# Variants of a nanobody against chloroplastic 50S ribosomal protein L9

The target was the chloroplastic 50S ribosomal protein L9 from Compsopogonophyceae.

Target sequence: MTQKHISVLLLKDVEKLGNIGTINNVALGYARNFLIPQGLACVTTPGIQRAVQKDLLRKKEIEAENINQAQKLAVIIEGIQTFTIKKKVGKDDLIFGSVTNQEIANSLENTLQKSIDKKNIKVPTIKKVGVYEIDIKLHNSVNAKINLQVLGEE

Starting nanobody, numbered sequentially along its chain: QVQLVESGGGLVQAGGSLRLSCAASGFTSSIYRMNWFRRAPGKEREFVAAILLDDGQTFYTDSVQGRFTISRDHAKNTVSLQMNSLRPEDTAVYYCAAGLKEGGPRFQYWGQGTRVTVSA

Co-folded model of the target and the binder:
Amino acid sequence: MTQKHISVLLLKDVEKLGNIGTINNVALGYARNFLIPQGLACVTTPGIQRAVQKDLLRKKEIEAENINQAQKLAVIIEGIQTFTIKKKVGKDDLIFGSVTNQEIANSLENTLQKSIDKKNIKVPTIKKVGVYEIDIKLHNSVNAKINLQVLGEE
Amino acid sequence: QVQLVESGGGLVQAGGSLRLSCAASGFTSSIYRMNWFRRAPGKEREFVAAILLDDGQTFYTDSVQGRFTISRDHAKNTVSLQMNSLRPEDTAVYYCAAGLKEGGPRFQYWGQGTRVTVSA
Repeated sequence: MTQKHISVLLLKDVEKLGNIGTINNVALGYARNFLIPQGLACVTTPGIQRAVQKDLLRKKEIEAENINQAQKLAVIIEGIQTFTIKKKVGKDDLIFGSVTNQEIANSLENTLQKSIDKKNIKVPTIKKVGVYEIDIKLHNSVNAKINLQVLGEE
Repeated sequence: QVQLVESGGGLVQAGGSLRLSCAASGFTSSIYRMNWFRRAPGKEREFVAAILLDDGQTFYTDSVQGRFTISRDHAKNTVSLQMNSLRPEDTAVYYCAAGLKEGGPRFQYWGQGTRVTVSA
């Protein structure tokens, strides 16, 4: 009596079994009743393994290129050092309203020729003229810091 | 040490053109970024333009979009700023700056500047 096993290719990281893209020899019942139905693995053929490895390599290359472009953008942003937004000013250096993240994003987008999501901008509430440090998330692992100078136009 | 020498400044009437040059010399470190900044009388220094030397991507402040062009000379460590349709508000001392691969993203060497005056 032989216990039935099957080689499966992991389609996701599986705790206590392995990482995405690895081949594991598992009990047939485990594969058939759990791993395969839940999309965690598939039956391995040489063709399937080559296709999955090629797709993983392509995704890794795309992610590395995205990080590289974000790093270049961060270098440019930090090399600018300070950019300016002009607002109408009332009493005691108070600006009318505030400087919004959308205004900051718009100003930087024109310079950078790249869209910046205002949700990725971290800045304190701006109610007065002055200099404020802005933190911009360009990628999960890439941030840039730049100073915003808020000046009065009147 | 990296040294930057700007040239090409002068007096020009509004609507005219000037071409600035920045020649880098000295230390053998690879320059990866060149910038132009300007300081108008009584104002803070502001960013004008930048170029990444590895892929040629260019960046401009809003007020010069479409009028100014930063470009790289075949000399590899020389960049130019073509300034067209000049206005009196473009009057400033223009500074070249260079970022090195070994420095941080904020570290840059500065030139001494070249004066541009745009008369009405």

All structures and effects on binding described here came from computational prediction, not from laboratory measurement.

## R33→K/P105→L

On a quick pass, R33→K/P105→L seemed to hurt predicted binding, so the starting design remained the baseline. R33 in the binder's CDR1 had rested against target helix residues V75 and I76, and P105 in CDR3 against target V75 and E78. Lysine kept the charge without arginine's flat guanidinium group, while leucine removed proline's backbone constraint. Either could have loosened the fit, but the variant could not be placed reliably on the target.

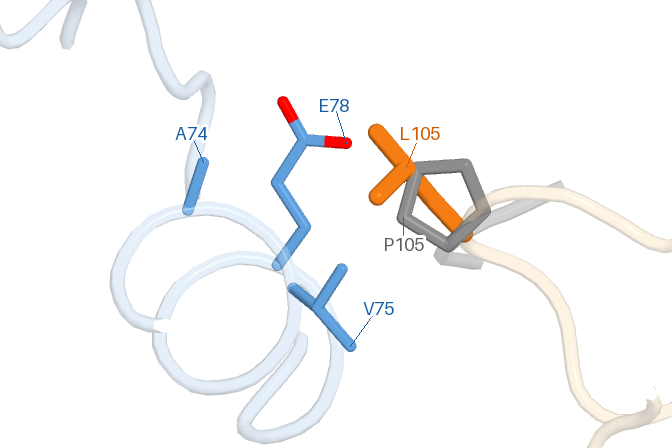
Binder change P105→L, with the old side chain in gray, the new one in orange and target A74, V75 and E78 in blue. Each close-up shows one of several predicted models, with close polar atoms joined by dashes; the description keeps to bonds found in a majority of the models.

## Y32→I/D55→P

The Y32→I/D55→P variant was predicted to bind far worse than the baseline. Binder Y32 in CDR1 had lain against target V75, and D55 in CDR2 had formed a salt bridge with target K72. No dependable complex emerged. Loss of the aromatic ring, loss of the charge and a proline-induced distortion of CDR2 were all plausible causes.

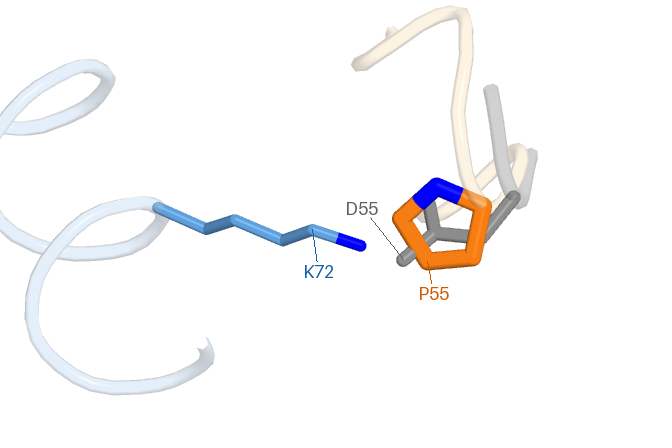
Binder change D55→P near target K72, overlaid on the baseline pose.

## R33→H/P105→M

Relative to the baseline, R33→H/P105→M seemed to disfavor modelled complex formation. Histidine, shorter than arginine and mostly neutral, may have covered target V75 and I76 less well. Methionine put a flexible chain where the binder's compact proline had met target V75 and E78. The binding geometry was uncertain, and the two effects could not be separated.

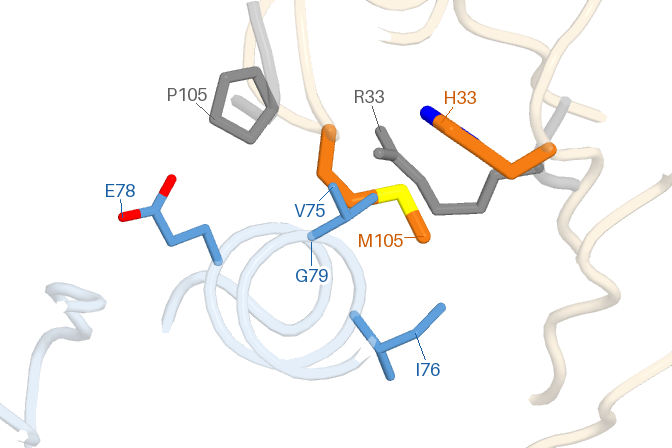
Binder changes P105→M and R33→H with target V75, I76, E78 and G79.

## Q57→R/R106→L

Q57→R/R106→L appeared to hurt predicted binding severely. Binder Q57 in CDR2 had hydrogen-bonded to target Q69. R106 in CDR3 had made a salt bridge with target E78 and a hydrogen bond to the backbone of target K145, neither of which a leucine side chain could supply. Arginine at binder position 57 may also have been repelled by target K72, although no reliable structure supported this.

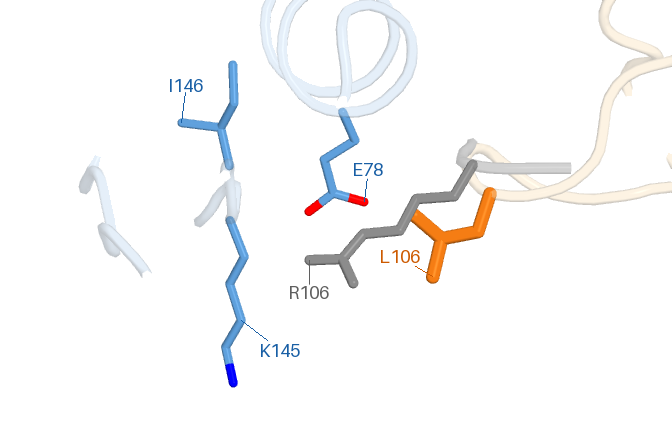
Binder change R106→L, superimposed on the baseline pose, with target E78, K145 and I146.

## L53→W/P105→A

For the L53→W/P105→A variant, computed binding was worse than for the baseline, and the interface was poorly defined. Binder L53 in CDR2 had made no consistent contact with the target, so lost contacts could not explain any effect of tryptophan there. Removing the binder's proline beside target V75 and E78 again accompanied a decline, which suggested a role for its ring without isolating it.

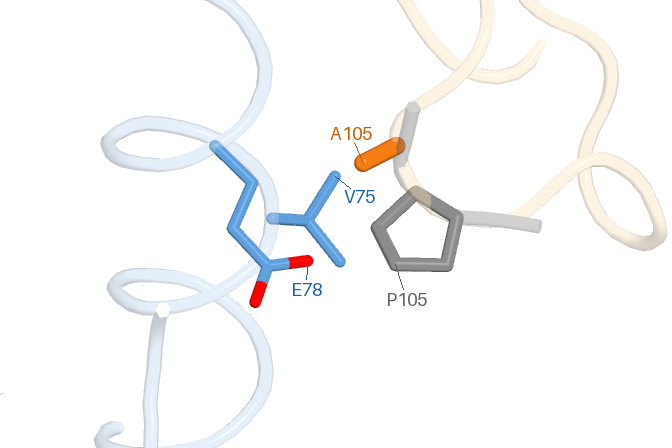
Binder change P105→A beside target V75 and E78.

## N35→S/R106→Y

Compared with the baseline, N35→S/R106→Y was predicted to disfavor complex formation strongly. Binder N35 in CDR1 had only grazed target G79, whereas R106 had paired with the carboxylate of target E78. Uncharged tyrosine could not preserve that salt bridge, a plausible source of the decline. The variant had no trustworthy pose, and serine may also have contributed.

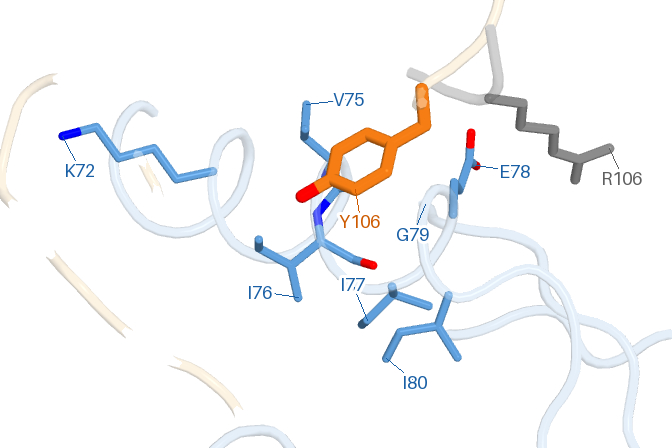
Binder change R106→Y, laid onto the baseline pose, with target K72 and V75 through I80.

## L52→Y/P105→Y

A quick assessment of L52→Y/P105→Y pointed to much weaker predicted binding. Binder L52 in CDR2 had nestled against target K72 and I76, where leucine suited the hydrocarbon parts of both side chains. Bulky tyrosines there and in place of binder P105, next to target V75 and E78, may have crowded the helix. Their actual contacts remained unresolved.

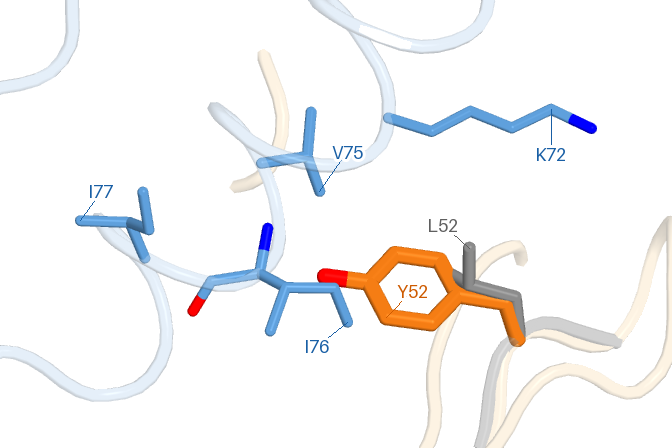
Binder change L52→Y, overlaid on the baseline pose, with target K72, V75, I76 and I77.

## Y32→A/R106→Y

For the Y32→A/R106→Y variant, the modelled interface bound far worse than that of the baseline. Alanine removed the binder ring that had covered target V75, and tyrosine again removed the positive charge facing target E78. The prediction settled on no clear arrangement, consistent with a weaker hold by CDR1, CDR3 or both.

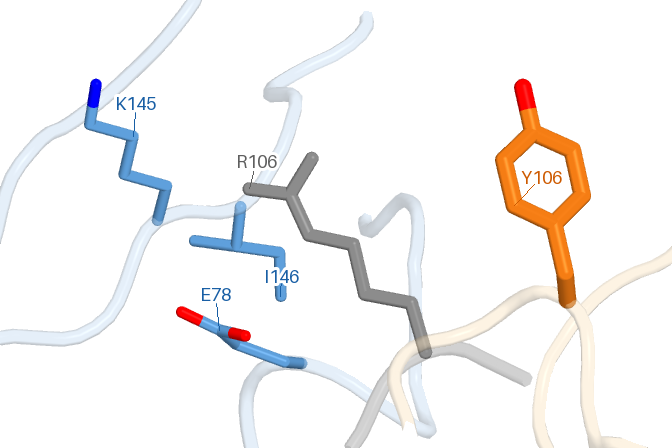
Binder change R106→Y near target E78, K145 and I146, shown on the baseline pose.

## A50→R/L52→E

Against the baseline, A50→R/L52→E seemed to disfavor computed complex formation sharply. In the binder's CDR2, A50 had brushed target I76, and L52 had sat against target K72 and I76. Although glutamate might in principle pair with the lysine, both changes brought charge toward a hydrophobic surface. With no credible placement available, the cost of burying charge and the bulk of arginine remained possible explanations.

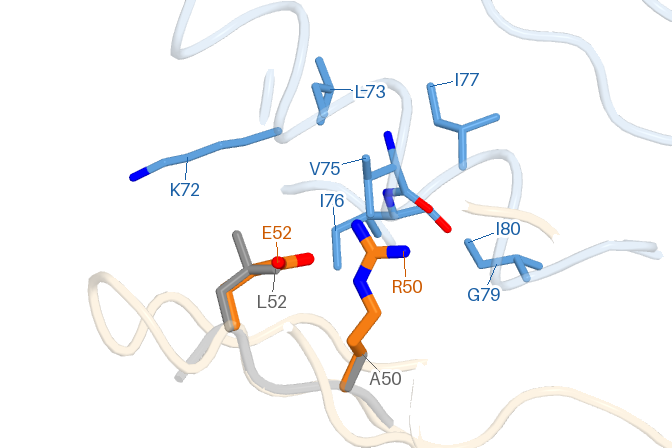
Binder changes L52→E and A50→R on the baseline pose, with target residues including K72, I76 and I80.

## D55→P/Q57→Y

D55→P/Q57→Y appeared to do substantial harm to predicted binding. The changes replaced the binder's polar partners for target K72 and Q69, respectively. Proline could not form the salt bridge, and tyrosine may have been too large and rigid to reproduce glutamine's hydrogen bond. The variant's position on the target was left uncertain.

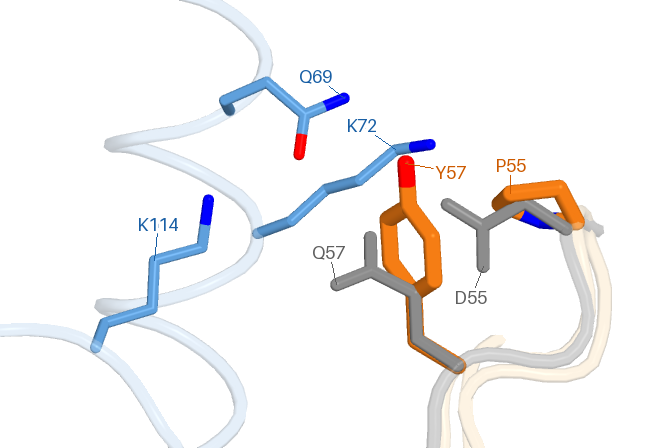
Binder changes Q57→Y and D55→P, superimposed on the baseline pose, with target Q69, K72 and K114.

## D54→K/D55→N

The D54→K/D55→N variant was expected to bind far worse than the baseline. Both binder aspartates had formed salt bridges with target K72, and the changes reversed one charge and neutralized the other. Although no reliable complex was obtained, the simplest inference was that CDR2 now repelled a lysine it had previously attracted.

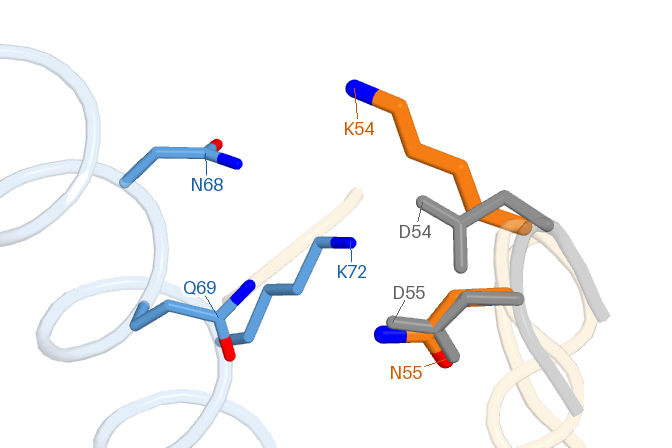
Binder changes D55→N and D54→K, laid onto the baseline pose, with target N68, Q69 and K72.

## D55→E/F59→W

Relative to the baseline, still the starting design, D55→E/F59→W strongly disfavored predicted complex formation. Both changes preserved chemical character but added size. Glutamate may have misplaced the binder's charge opposite target K72, or tryptophan may have overfilled the space where binder F59 had met target I76 and L112. The modelled complex was too uncertain to distinguish these possibilities.

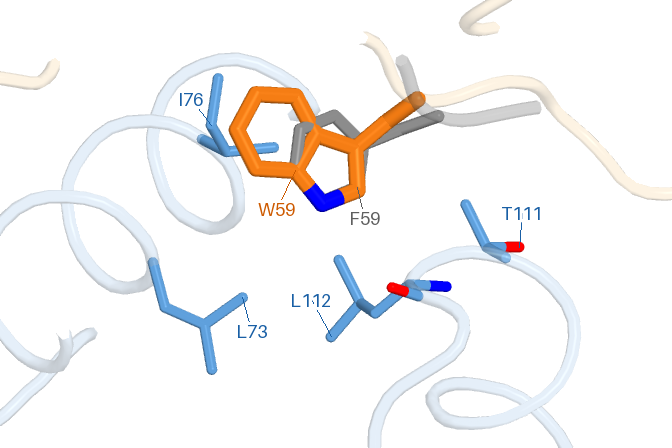
Binder change F59→W with target L73, I76, T111 and L112.

## S29→P/A50→G

On a quick pass, S29→P/A50→G seemed to help predicted binding, and this variant became the baseline. Binder position 29 in CDR1 made no persistent target contact before or after, and glycine gave up alanine's marginal contact with target I76.

Elsewhere, binder R33 and N35 gained hydrogen bonds to the target backbone at V75 and G79, respectively, and framework residue F37 met target Q81. Binder R33 lost contact with target I76, F47 with target T111, and Q57 lost its hydrogen bond to target Q69. The changed residues' own contacts did not explain the gain, which may have reflected altered loop shape or flexibility.

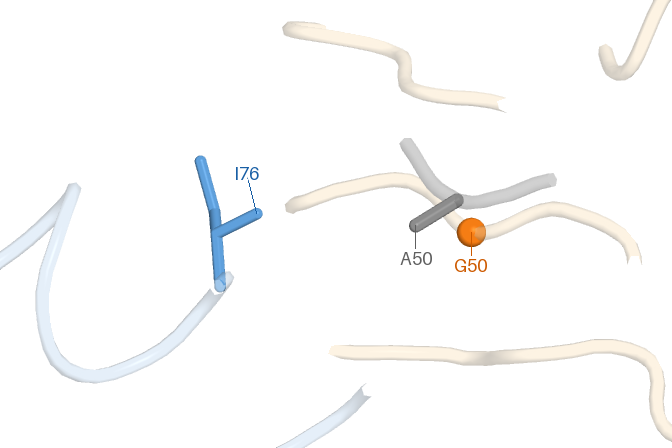
Binder change A50→G next to target I76.

## R33→Y/G50→A

For the R33→Y/G50→A variant, predicted binding was far better than for the new baseline, and both changes were carried forward along with P29. Binder Y33 gave up arginine's hydrogen bond to the backbone of target V75 but lay across V75, I76 and G79. The restored binder A50 packed against target I76.

The pose shifted, bringing binder F37 onto target I80 and F47 onto target T111 and L112. The hydrogen bond from binder N35 to target G79 disappeared, as did the contacts of F37 with target Q81 and P105 with target E78. An aromatic ring and a methyl group plausibly suited this nonpolar helix face, where glycine left room for close approach, but neither change could be credited alone.

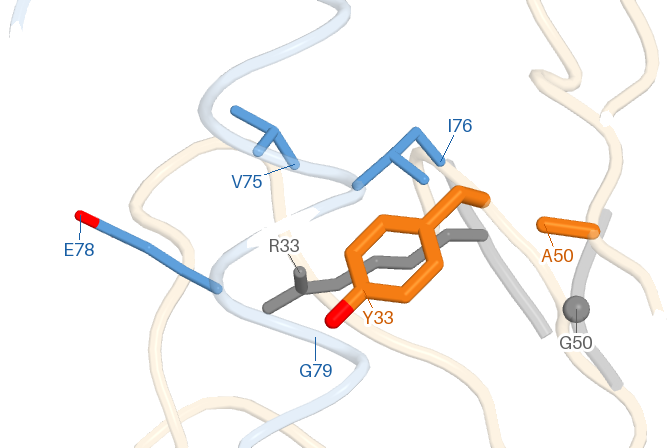
Binder changes R33→Y and G50→A with target V75, I76, E78 and G79.

## N35→H/F59→W

Relative to that baseline, N35→H/F59→W seemed to disfavor modelled complex formation greatly, and it was not retained. Binder N35 had lightly touched target G79, while F59 had leaned on target I76 and K114. Both replacements were larger and may have obstructed close packing, though no dependable pose showed this. Tryptophan at binder position 59 again accompanied a large decline, but it was never tested alone.

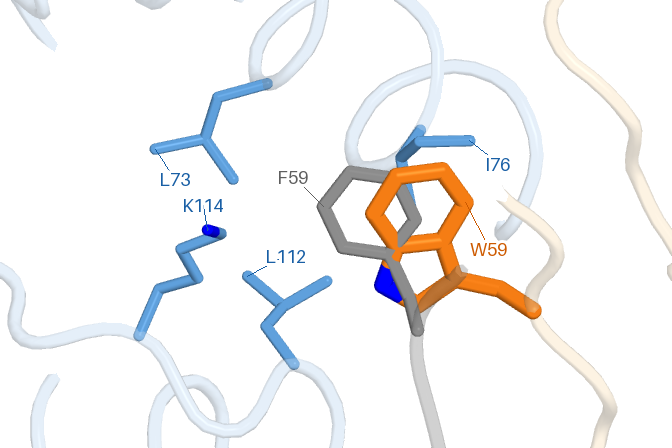
Binder change F59→W with target L73, I76, L112 and K114.

## The final design and the target's preferences

The best design carried S29→P/R33→Y relative to the start. It was predicted to bind far better, with a confidently modelled interface.

Final sequence: QVQLVESGGGLVQAGGSLRLSCAASGFTPSIYYMNWFRRAPGKEREFVAAILLDDGQTFYTDSVQGRFTISRDHAKNTVSLQMNSLRPEDTAVYYCAAGLKEGGPRFQYWGQGTRVTVSA

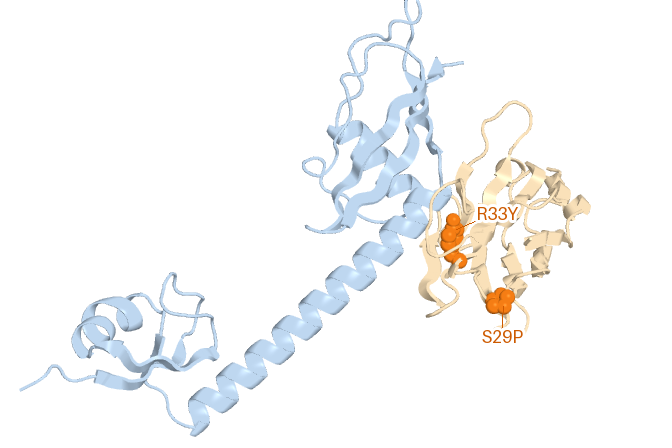
The whole final complex, with the target in pale blue, the binder in pale orange and the side chains of binder P29 and Y33 as orange spheres.

The predictions favored close nonpolar coverage of the target helix from V75 to I80. On the binder, this meant aromatic residues at 32, 33, 37, 47 and 59, a small residue at 50 and leucine at 52. Polar contacts bordered that patch: binder D54 and D55 paired with target K72, Q57 hydrogen-bonded to target Q69, and Q108 to the backbone of target G79. Framework residues T61 and D62 engaged target N110, T111 and Q113.

The predictions also favored keeping binder P105 and R106, although their roles were less clear: in the final complex, P105 lay against target Q81 and R106 was no longer among the main contacts. Because all changes came in pairs, each preference remained an inference. On that evidence, the binder changes to avoid were removing the negative charge at 54 and 55, placing charge at 50 and 52, losing the ring at 32, and adding bulk at 50, 52 or 59.